Client: The target is a bacterial SAP domain-containing protein, with the sequence MSNYIELEDYDRKLIDDSLRNMMKENDRSGSGTREELTRKYYQDINVTLFELRLKIQSPDLDSKKYKDLSLSDLKLIKSCILGLDDSNHQKSLVEQDEIEYYKRCKLQMSALLEKISAIEQHTMYSGLL

The starting minibinder is SDLDFSGGASGSVSEDGTTLSFRSYAPDSSDRDRRLEVEYDKSTKKFTYKESSMDRYELVSAGNDALDFFEQYADEEDQYRIVEEIARRLR

Structure prediction before any mutation:
């Protein structure tokens, strides 16, 4: 019997923050370009990210289970977490009086990435059965 | 208190704290035809959703801002109901 890897309420909030951050960056990138195809590219990604935000906040998504998240969802979540971590790293280079806060944030992101990667592996393994 | 919305979006809480109101107009629109309005009354649990003439991308942007507004101001118990009502309309 496989062990469940749990997404705590804290984990869900952090995932949602990561998705929201990516959507805001994409909005900024899309509005900053004059190329329609590039703008639509960011808009299409934001449709996908919004649908994932709805999944993460859904009351049907059991916080102790991950079965409603596809492999595609999990890979996108990891990409967004890495994006937020990079944004925080860049801020830490400028906001020296907040270094301890950003160190704590980095530890939290690393722990969450480990959880998401473990869920991803479990999903891949279960799909083979 | 002040969420970072896209242009044309705003949210408010009524004076007595019971009515949460969100409104968003499509970007670059000076008329009021392309909009999303979402209201929730905490005492009656009444959800009101009005949408007019927004395309899919505009709805996603407005919906994203609406989720942020209700996540901050709605009670935890009510948030999932509000999310489900929004999701039902935007899918």
């Amino acid at each position: 019997m496989s062990n469940y890897i749990e997404l705590e309420d804290y984990d869900r909030k952090l995932i949602d923050d990561s998705l929201r951050n990516m959507m805001k960056e994409n909005d900024r990138s899309g509005s900053g370009t004059r190329e329609e195809l590039t703008r639509k590219y960011y808009q299409d990604i934001n449709v996908t990210l919004f649908e994932l935000r709805l999944k993460i906040q859904s009351p049907d998504l059991d916080s102790k289970k991950y079965k409603d998240l596809s492999l595609s969802d999990l890979k996108l979540i990891k990409s967004c977490i890495l994006g937020l971590d990079d944004s925080n790293h860049q801020k830490s280079l400028v906001e020296q009086d907040e270094i301890e806060y950003y160190k704590r944030c980095k530890l939290q992101m690393s722990a969450l990435l480990e959880k998401i990667s473990a869920i991803e592996q479990h999903t891949m393994y279960s799909g083979l059965l | 208190s002040d969420l970072d919305f896209s242009g044309g979006a705003s949210g408010s809480v009524s004076e007595d704290g019971t009515t949460l109101s969100f409104r968003s107009y499509a970007p670059d629109s000076s008329d009021r035809d392309r909009r999303l309005e979402v209201e929730y009354d905490k005492s009656t649990k009444k959800f009101t959703y009005k949408e007019s003439s927004m395309d899919r991308y505009e709805l996603v942007s407005a919906g994203n801002d609406a989720l942020d507004f209700f996540e901050q101001y709605a009670d935890e118990e009510d948030q999932y109901r509000i999310v489900e009502e929004i999701a039902r309309r935007l899918r």

Consultant: All structures and outcomes here are computed rather than measured, with each effect judged by comparing predicted interfaces.

Client: What does Y57W/N64R/Y80W/L90M do to the binder?

Consultant: In its first helix, Y57 lies against target Q43, D44 and V47, while N64 touches M23 and F50 and hydrogen-bonds to R53. In its second, Y80 meets target P59 and L90 meets F50. Predicted binding is essentially unchanged, so the start remains the working design. R64 gains a salt bridge to target D27 and W80 moves to R12 and Q57, but W57 keeps only Q43 and two salt bridges to R53 disappear. Gains and losses may cancel.

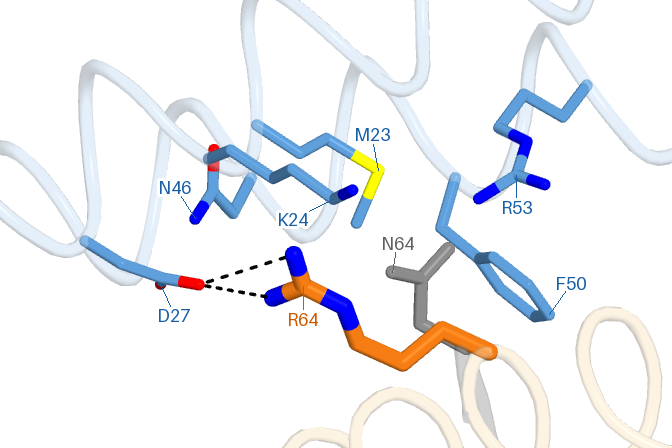
N64R near target M23, D27, F50 and R53, with the old side chain gray, the new one orange and target residues blue. Throughout, dashed lines are the polar contacts of just the one model drawn; the text goes by what most predictions agree on, which may be fewer bonds.

Client: What about P27R/N64S, changing a loop proline with no steady target contact and the asparagine beside target R53?

Consultant: Predicted binding is improved, and this becomes the working design. S64 keeps F50 and the R53 hydrogen bond, and binder R56 picks up target V47. Binder R27 makes no steady contact, so the smaller serine may be letting the helix settle, though neither substitution is tested alone.

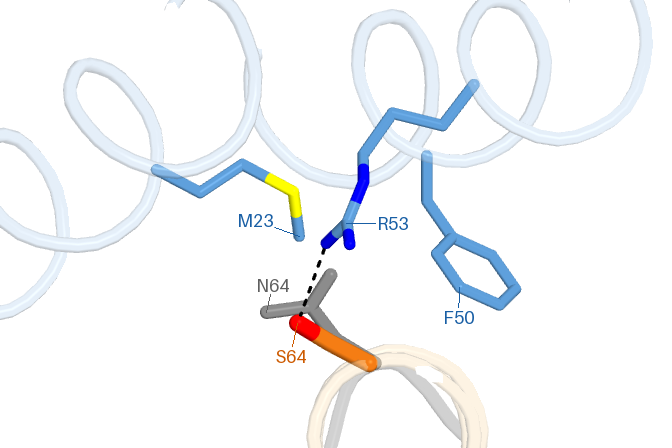
N64S beside target M23, F50 and R53.

Client: And R56D/S64H/A87F?

Consultant: Binder R56 pairs with target E51, S64 bonds to R53, and A87, in the second helix, touches L54. This is a far poorer predicted binder, with no reliable placement on the target. Aspartate would face a like charge at E51, and the two new rings might crowd the interface.

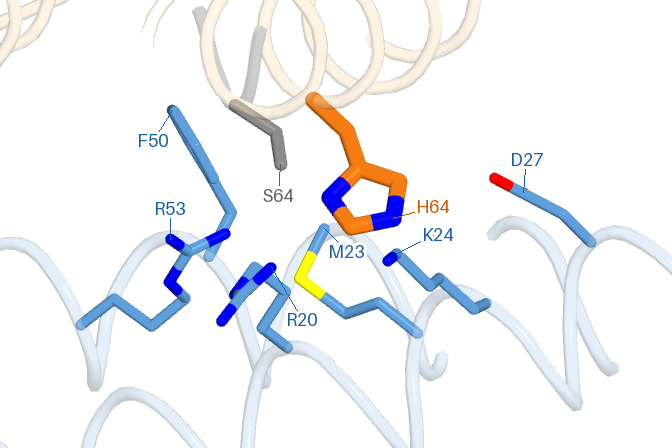
S64H with target M23, F50 and R53.

Client: How does R56L/G63K/D68H fare?

Consultant: Besides R56 and its E51 partner, this alters first-helix G63, which grazes target F50, and D68, which forms salt bridges with target R20 and R53. Predicted binding is greatly reduced, and the docking becomes uncertain. Losing charge pairs at two points along the helix is a plausible cause.

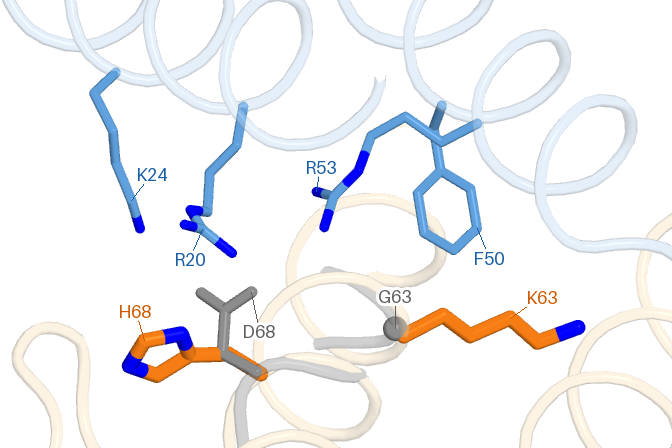
D68H and G63K, laid onto the earlier pose, near target R20, F50 and R53.

Client: Suppose we take D4R/Y25F/Y57R/D68R.

Consultant: Binder D4, in a loop, and Y25, in a strand, have no steady contacts. Y57 covers target Q43, D44 and V47, and D68 holds R20 and R53. The design is far inferior by the score, and no trustworthy complex emerges. An arginine facing two target arginines probably turns attraction into repulsion.

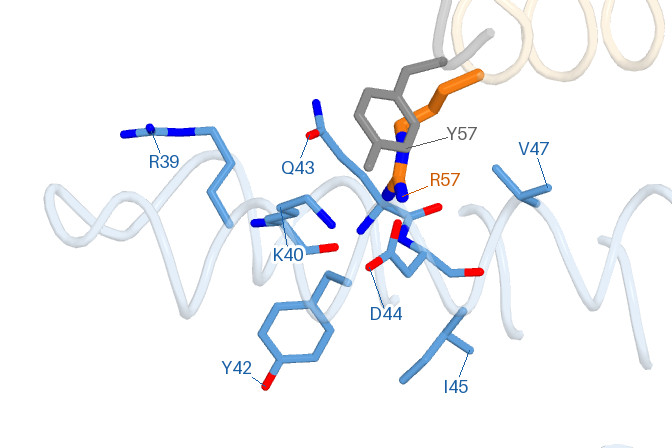
Y57R, laid onto the earlier pose, near target Q43, D44 and V47.

Client: What happens with R56M/Y57F/Y80N/E84R?

Consultant: Binder R56 and Y57 bond to target E51 and D44 respectively, while Y80 and second-helix E84 sit near loop residue P59. Predicted binding is much weaker. M56 only brushes V47, and F57 lacks the hydroxyl that reached D44. R84 finds target D60, which apparently cannot make up for the lost polar contacts.

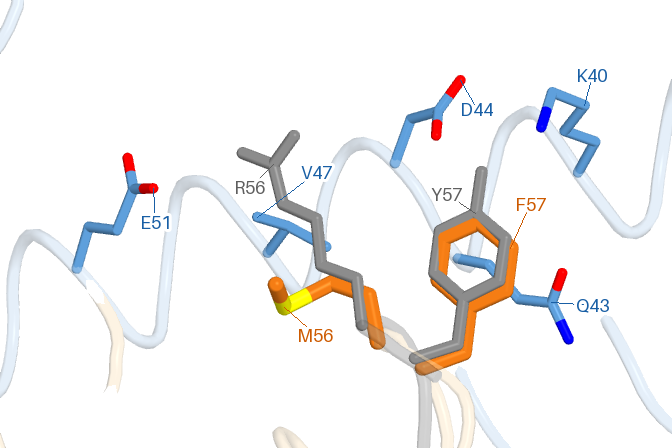
Y57F and R56M facing target Q43, D44, V47 and E51.

Client: And V60I/S64E/D68W?

Consultant: Binder V60 rests on target V47 and F50, while S64 and D68 both engage R53. Predicted binding is sharply reduced, leaving no dependable pose. Tryptophan cannot replace the salt bridges of D68, and three enlarged side chains may hold the helix away.

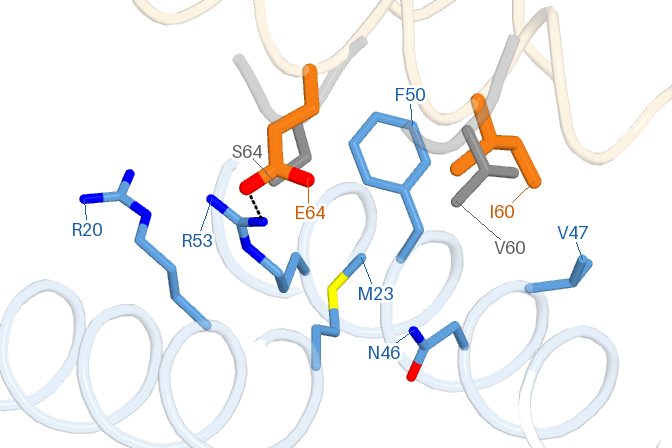
V60I and S64E near target V47, F50 and R53.

Client: What of R56K/E84S, at the residues touching target E51 and P59?

Consultant: Predicted binding is about the same, so the working design stays. K56 keeps V47 but loses the E51 salt bridge, while S84 adds a hydrogen bond to the backbone of target Q57. One may offset the other, or neither may matter much.

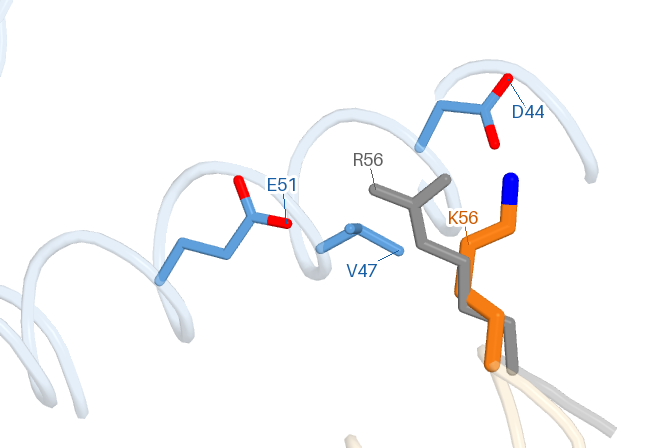
R56K near target D44, V47 and E51.

Client: How about T19I/V60A/E71N/E84S?

Consultant: Binder T19 is a strand residue without steady contacts, V60 touches target V47 and F50, and E84 touches P59. E71, in the first helix, pairs with target R20 but lies near the like-charged D16. This is a better predicted binder and the new working design. A60 keeps both hydrophobic contacts, N71 removes the charge beside D16, and binder R56 switches from E51 to D44. Less bulk and less repulsion could both help, but their shares are unknown.

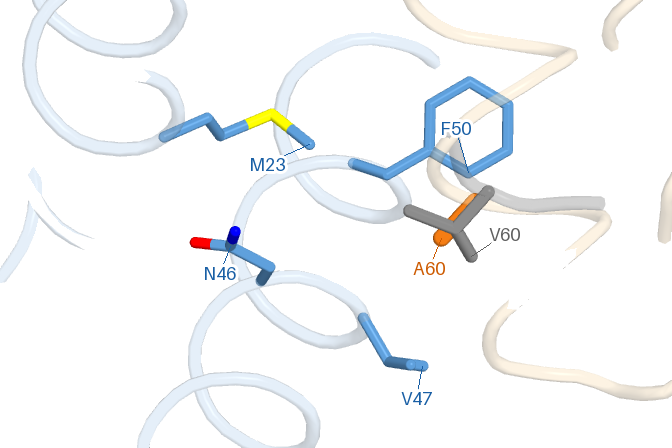
V60A against target V47 and F50.

Client: What does L67I/D68E/L90I do?

Consultant: First-helix L67 spans target F50, R53 and L54, D68 bridges R20 and R53, and L90 touches F50. Predicted binding is weaker. Both isoleucines touch only F50, and E68 leaves the arginines for target K24. The charge is preserved, so side-chain length and shape seem to matter here.

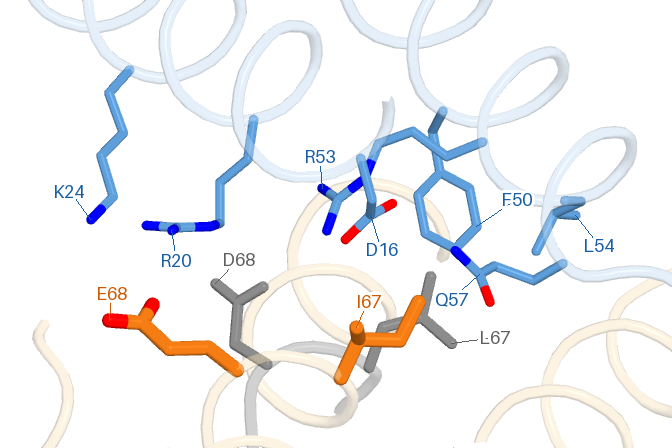
L67I and D68E among target R20, K24, F50, R53 and L54.

Client: And Y57D/S84T/L90Q?

Consultant: Binder Y57 lies across target K40, Q43, D44 and V47, S84 touches P59, and L90 touches F50. The result is inferior by the score. D57 hydrogen-bonds to Q43 but gives up the ring's other contacts, T84 loses P59, and Q90 sets a polar group against F50 and L54. Poorer hydrophobic coverage is a likely reason.

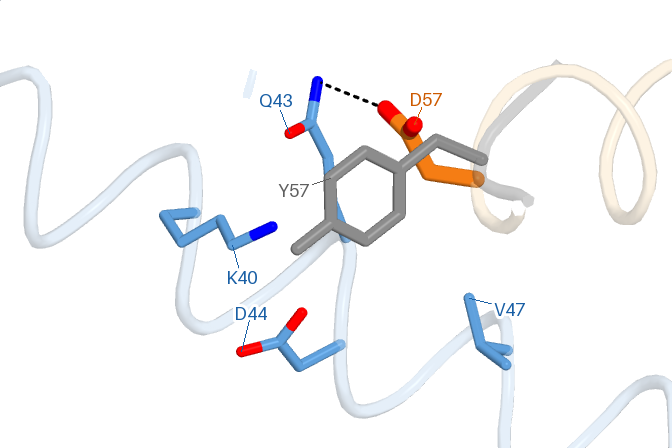
Y57D near target K40, Q43, D44 and V47.

Client: What about S64P/Y80A, where the serine contacts target M23 and R53 and the tyrosine contacts P59?

Consultant: Predicted binding is far weaker. P64 touches M23 and F50 but loses the R53 hydrogen bond, while A80 still reaches P59. Proline may distort the helix, consistent with binder A60 losing target F50 and L67 losing L54.

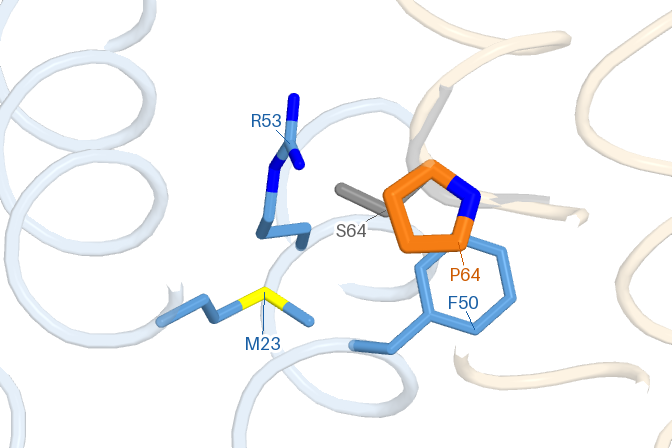
S64P beside target M23, F50 and R53.

Client: How does G63L/Y73N/L90F compare?

Consultant: Binder G63 scarcely reaches target F50, first-helix Y73 has no steady contact, and L90 touches F50 alone. This design is superior by the score and takes over as the working design. L63 now rests on F50, and F90 spreads over V47, F50, E51 and L54, while N73 makes no steady contact. Together the larger side chains probably bury the hydrophobic patch more fully. Binder R56 also returns to E51, and Y57 trades D44 for D27.

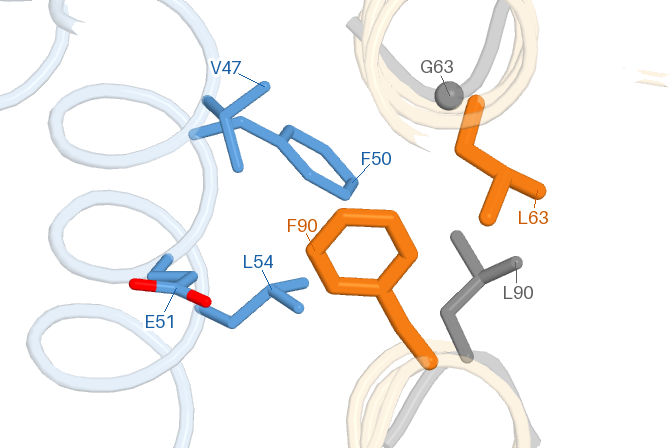
L90F and G63L around target V47, F50, E51 and L54.

Client: And R56W/S64V/F90L?

Consultant: Binder R56 pairs with target E51, S64 bonds to R53, and F90 covers the patch around F50. It is a much poorer predicted binder, and its pose shifts. W56 keeps only V47, V64 hardly reaches F50 or R53, and L90 keeps only F50. Losing two polar links along with the ring probably explains it.

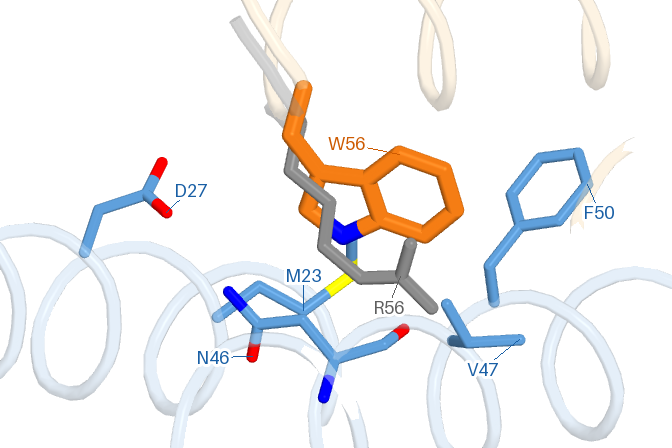
R56W near target V47 and F50, with the old binder laid onto the new pose.

Client: What comes of R56K/A60I/E76Q/A87Y?

Consultant: Binder R56 pairs with target E51, and A60 touches V47 and F50. Second-helix E76 pairs with target R12, close to D9, and A87 grazes L54. Predicted binding is reduced. Both salt bridges go, and although I60 keeps its contacts and Y87 leans on L54, binder F90 loses V47. Extra bulk seems not to repay the lost charge pairs.

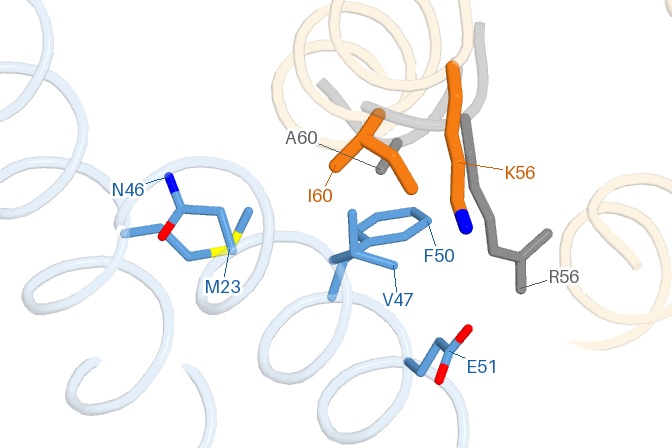
A60I and R56K near target V47, F50 and E51.

Client: And R56K/Y80L/I86V/F90L?

Consultant: Along with R56 at target E51 and F90 over the hydrophobic patch, this changes Y80, now bonded to target R12, and second-helix I86, which touches L54. The design is inferior by the score. V86 keeps L54, but the E51 and R12 links vanish and L90 touches just F50. Several losses probably add up.

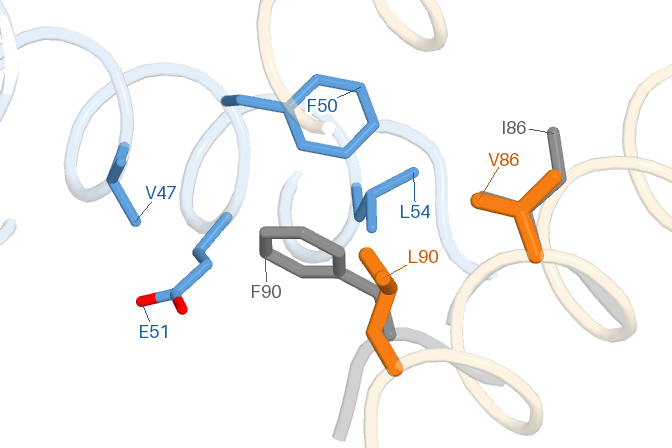
F90L and I86V facing target V47, F50, E51 and L54.

Client: What about N71E/F90L?

Consultant: Binder N71 hydrogen-bonds to target Q57, and F90 contacts V47, F50, E51 and L54. Predicted binding is weaker. E71 exchanges Q57 for salt bridges with target K13 and R20, while L90 only skims F50 and L54. Every design carrying F90L falls behind, which suggests the ring matters, though it never changes alone.

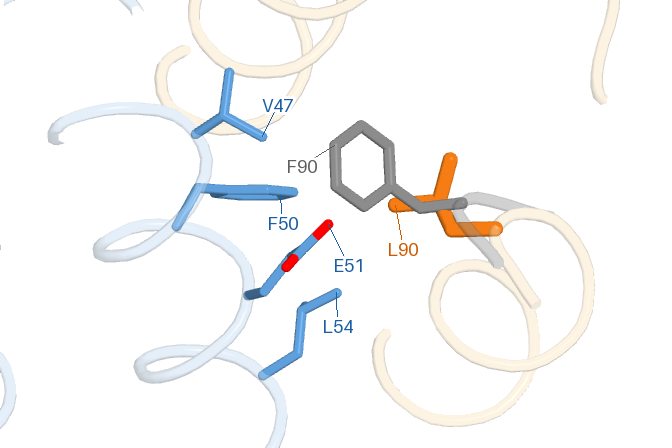
F90L beside target V47, F50, E51 and L54.

Client: How does Y49R/A60V/S61Y/E76A do?

Consultant: Binder Y49, in a strand, and S61, in the first helix, lack steady contacts. A60 touches target V47 and F50, and E76 pairs with R12. Predicted binding is greatly reduced. V60 keeps its contacts and Y61 gains target D27 and N46, while A76 loses R12. That loss may contribute, but the contacts do not explain so large a drop.

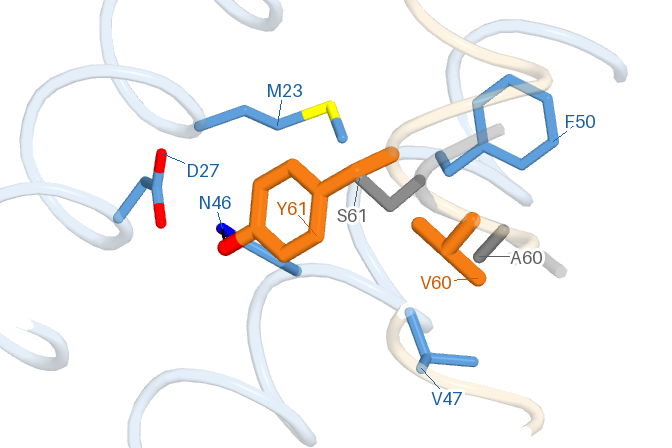
A60V and S61Y near target D27, N46, V47 and F50.

Client: And L63P/D68L/Y80A?

Consultant: Binder L63 rests on target F50, D68 bridges R20 and R53, and Y80 contacts R12 and P59. This is a far poorer predicted binder, with no credible docking. Proline could disrupt the helix, and the other two substitutions remove the groups that bond to three target arginines.

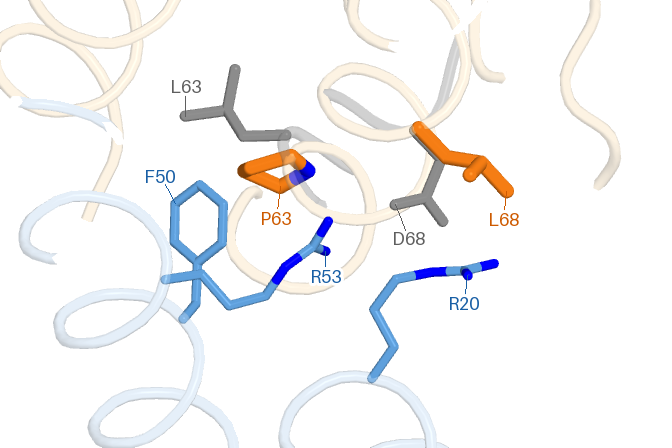
D68L and L63P, laid onto the earlier pose, near target R20, F50 and R53.

Client: Which design is best overall?

Consultant: The one carrying P27R/N64S, T19I/V60A/E71N/E84S and G63L/Y73N/L90F. It is a far better predicted binder than the start, with a confidently modelled interface. Its sequence is SDLDFSGGASGSVSEDGTILSFRSYARDSSDRDRRLEVEYDKSTKKFTYKESSMDRYELASALSDALDFFNQNADEEDQYRIVSEIARRFR

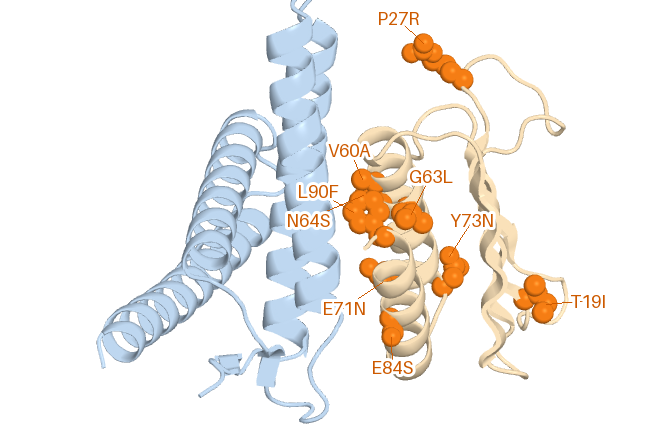
The final complex, with the target pale blue, the binder pale orange and side chains that differ from the start as orange spheres.

Client: What does this target want from a binder?

Consultant: The predictions favor hydrophobic cover over target V47, F50 and L54, supplied by a small A60, aliphatic L63 and I86, and aromatic Y57 and F90. Around that patch they favor matched polar partners: binder R56 for target E51, S64 for R53, D68 for R20 and R53, N71 for Q57, and E76 and Y80 for R12. Binder L67 adds packing against R53 and Q57.

They disfavor replacing binder D68, even with glutamate, putting acidic or hydrophobic residues at 56, placing proline in the first helix, and dropping the rings at 57, 80 or 90. Because the substitutions come in groups, each of these preferences is an inference.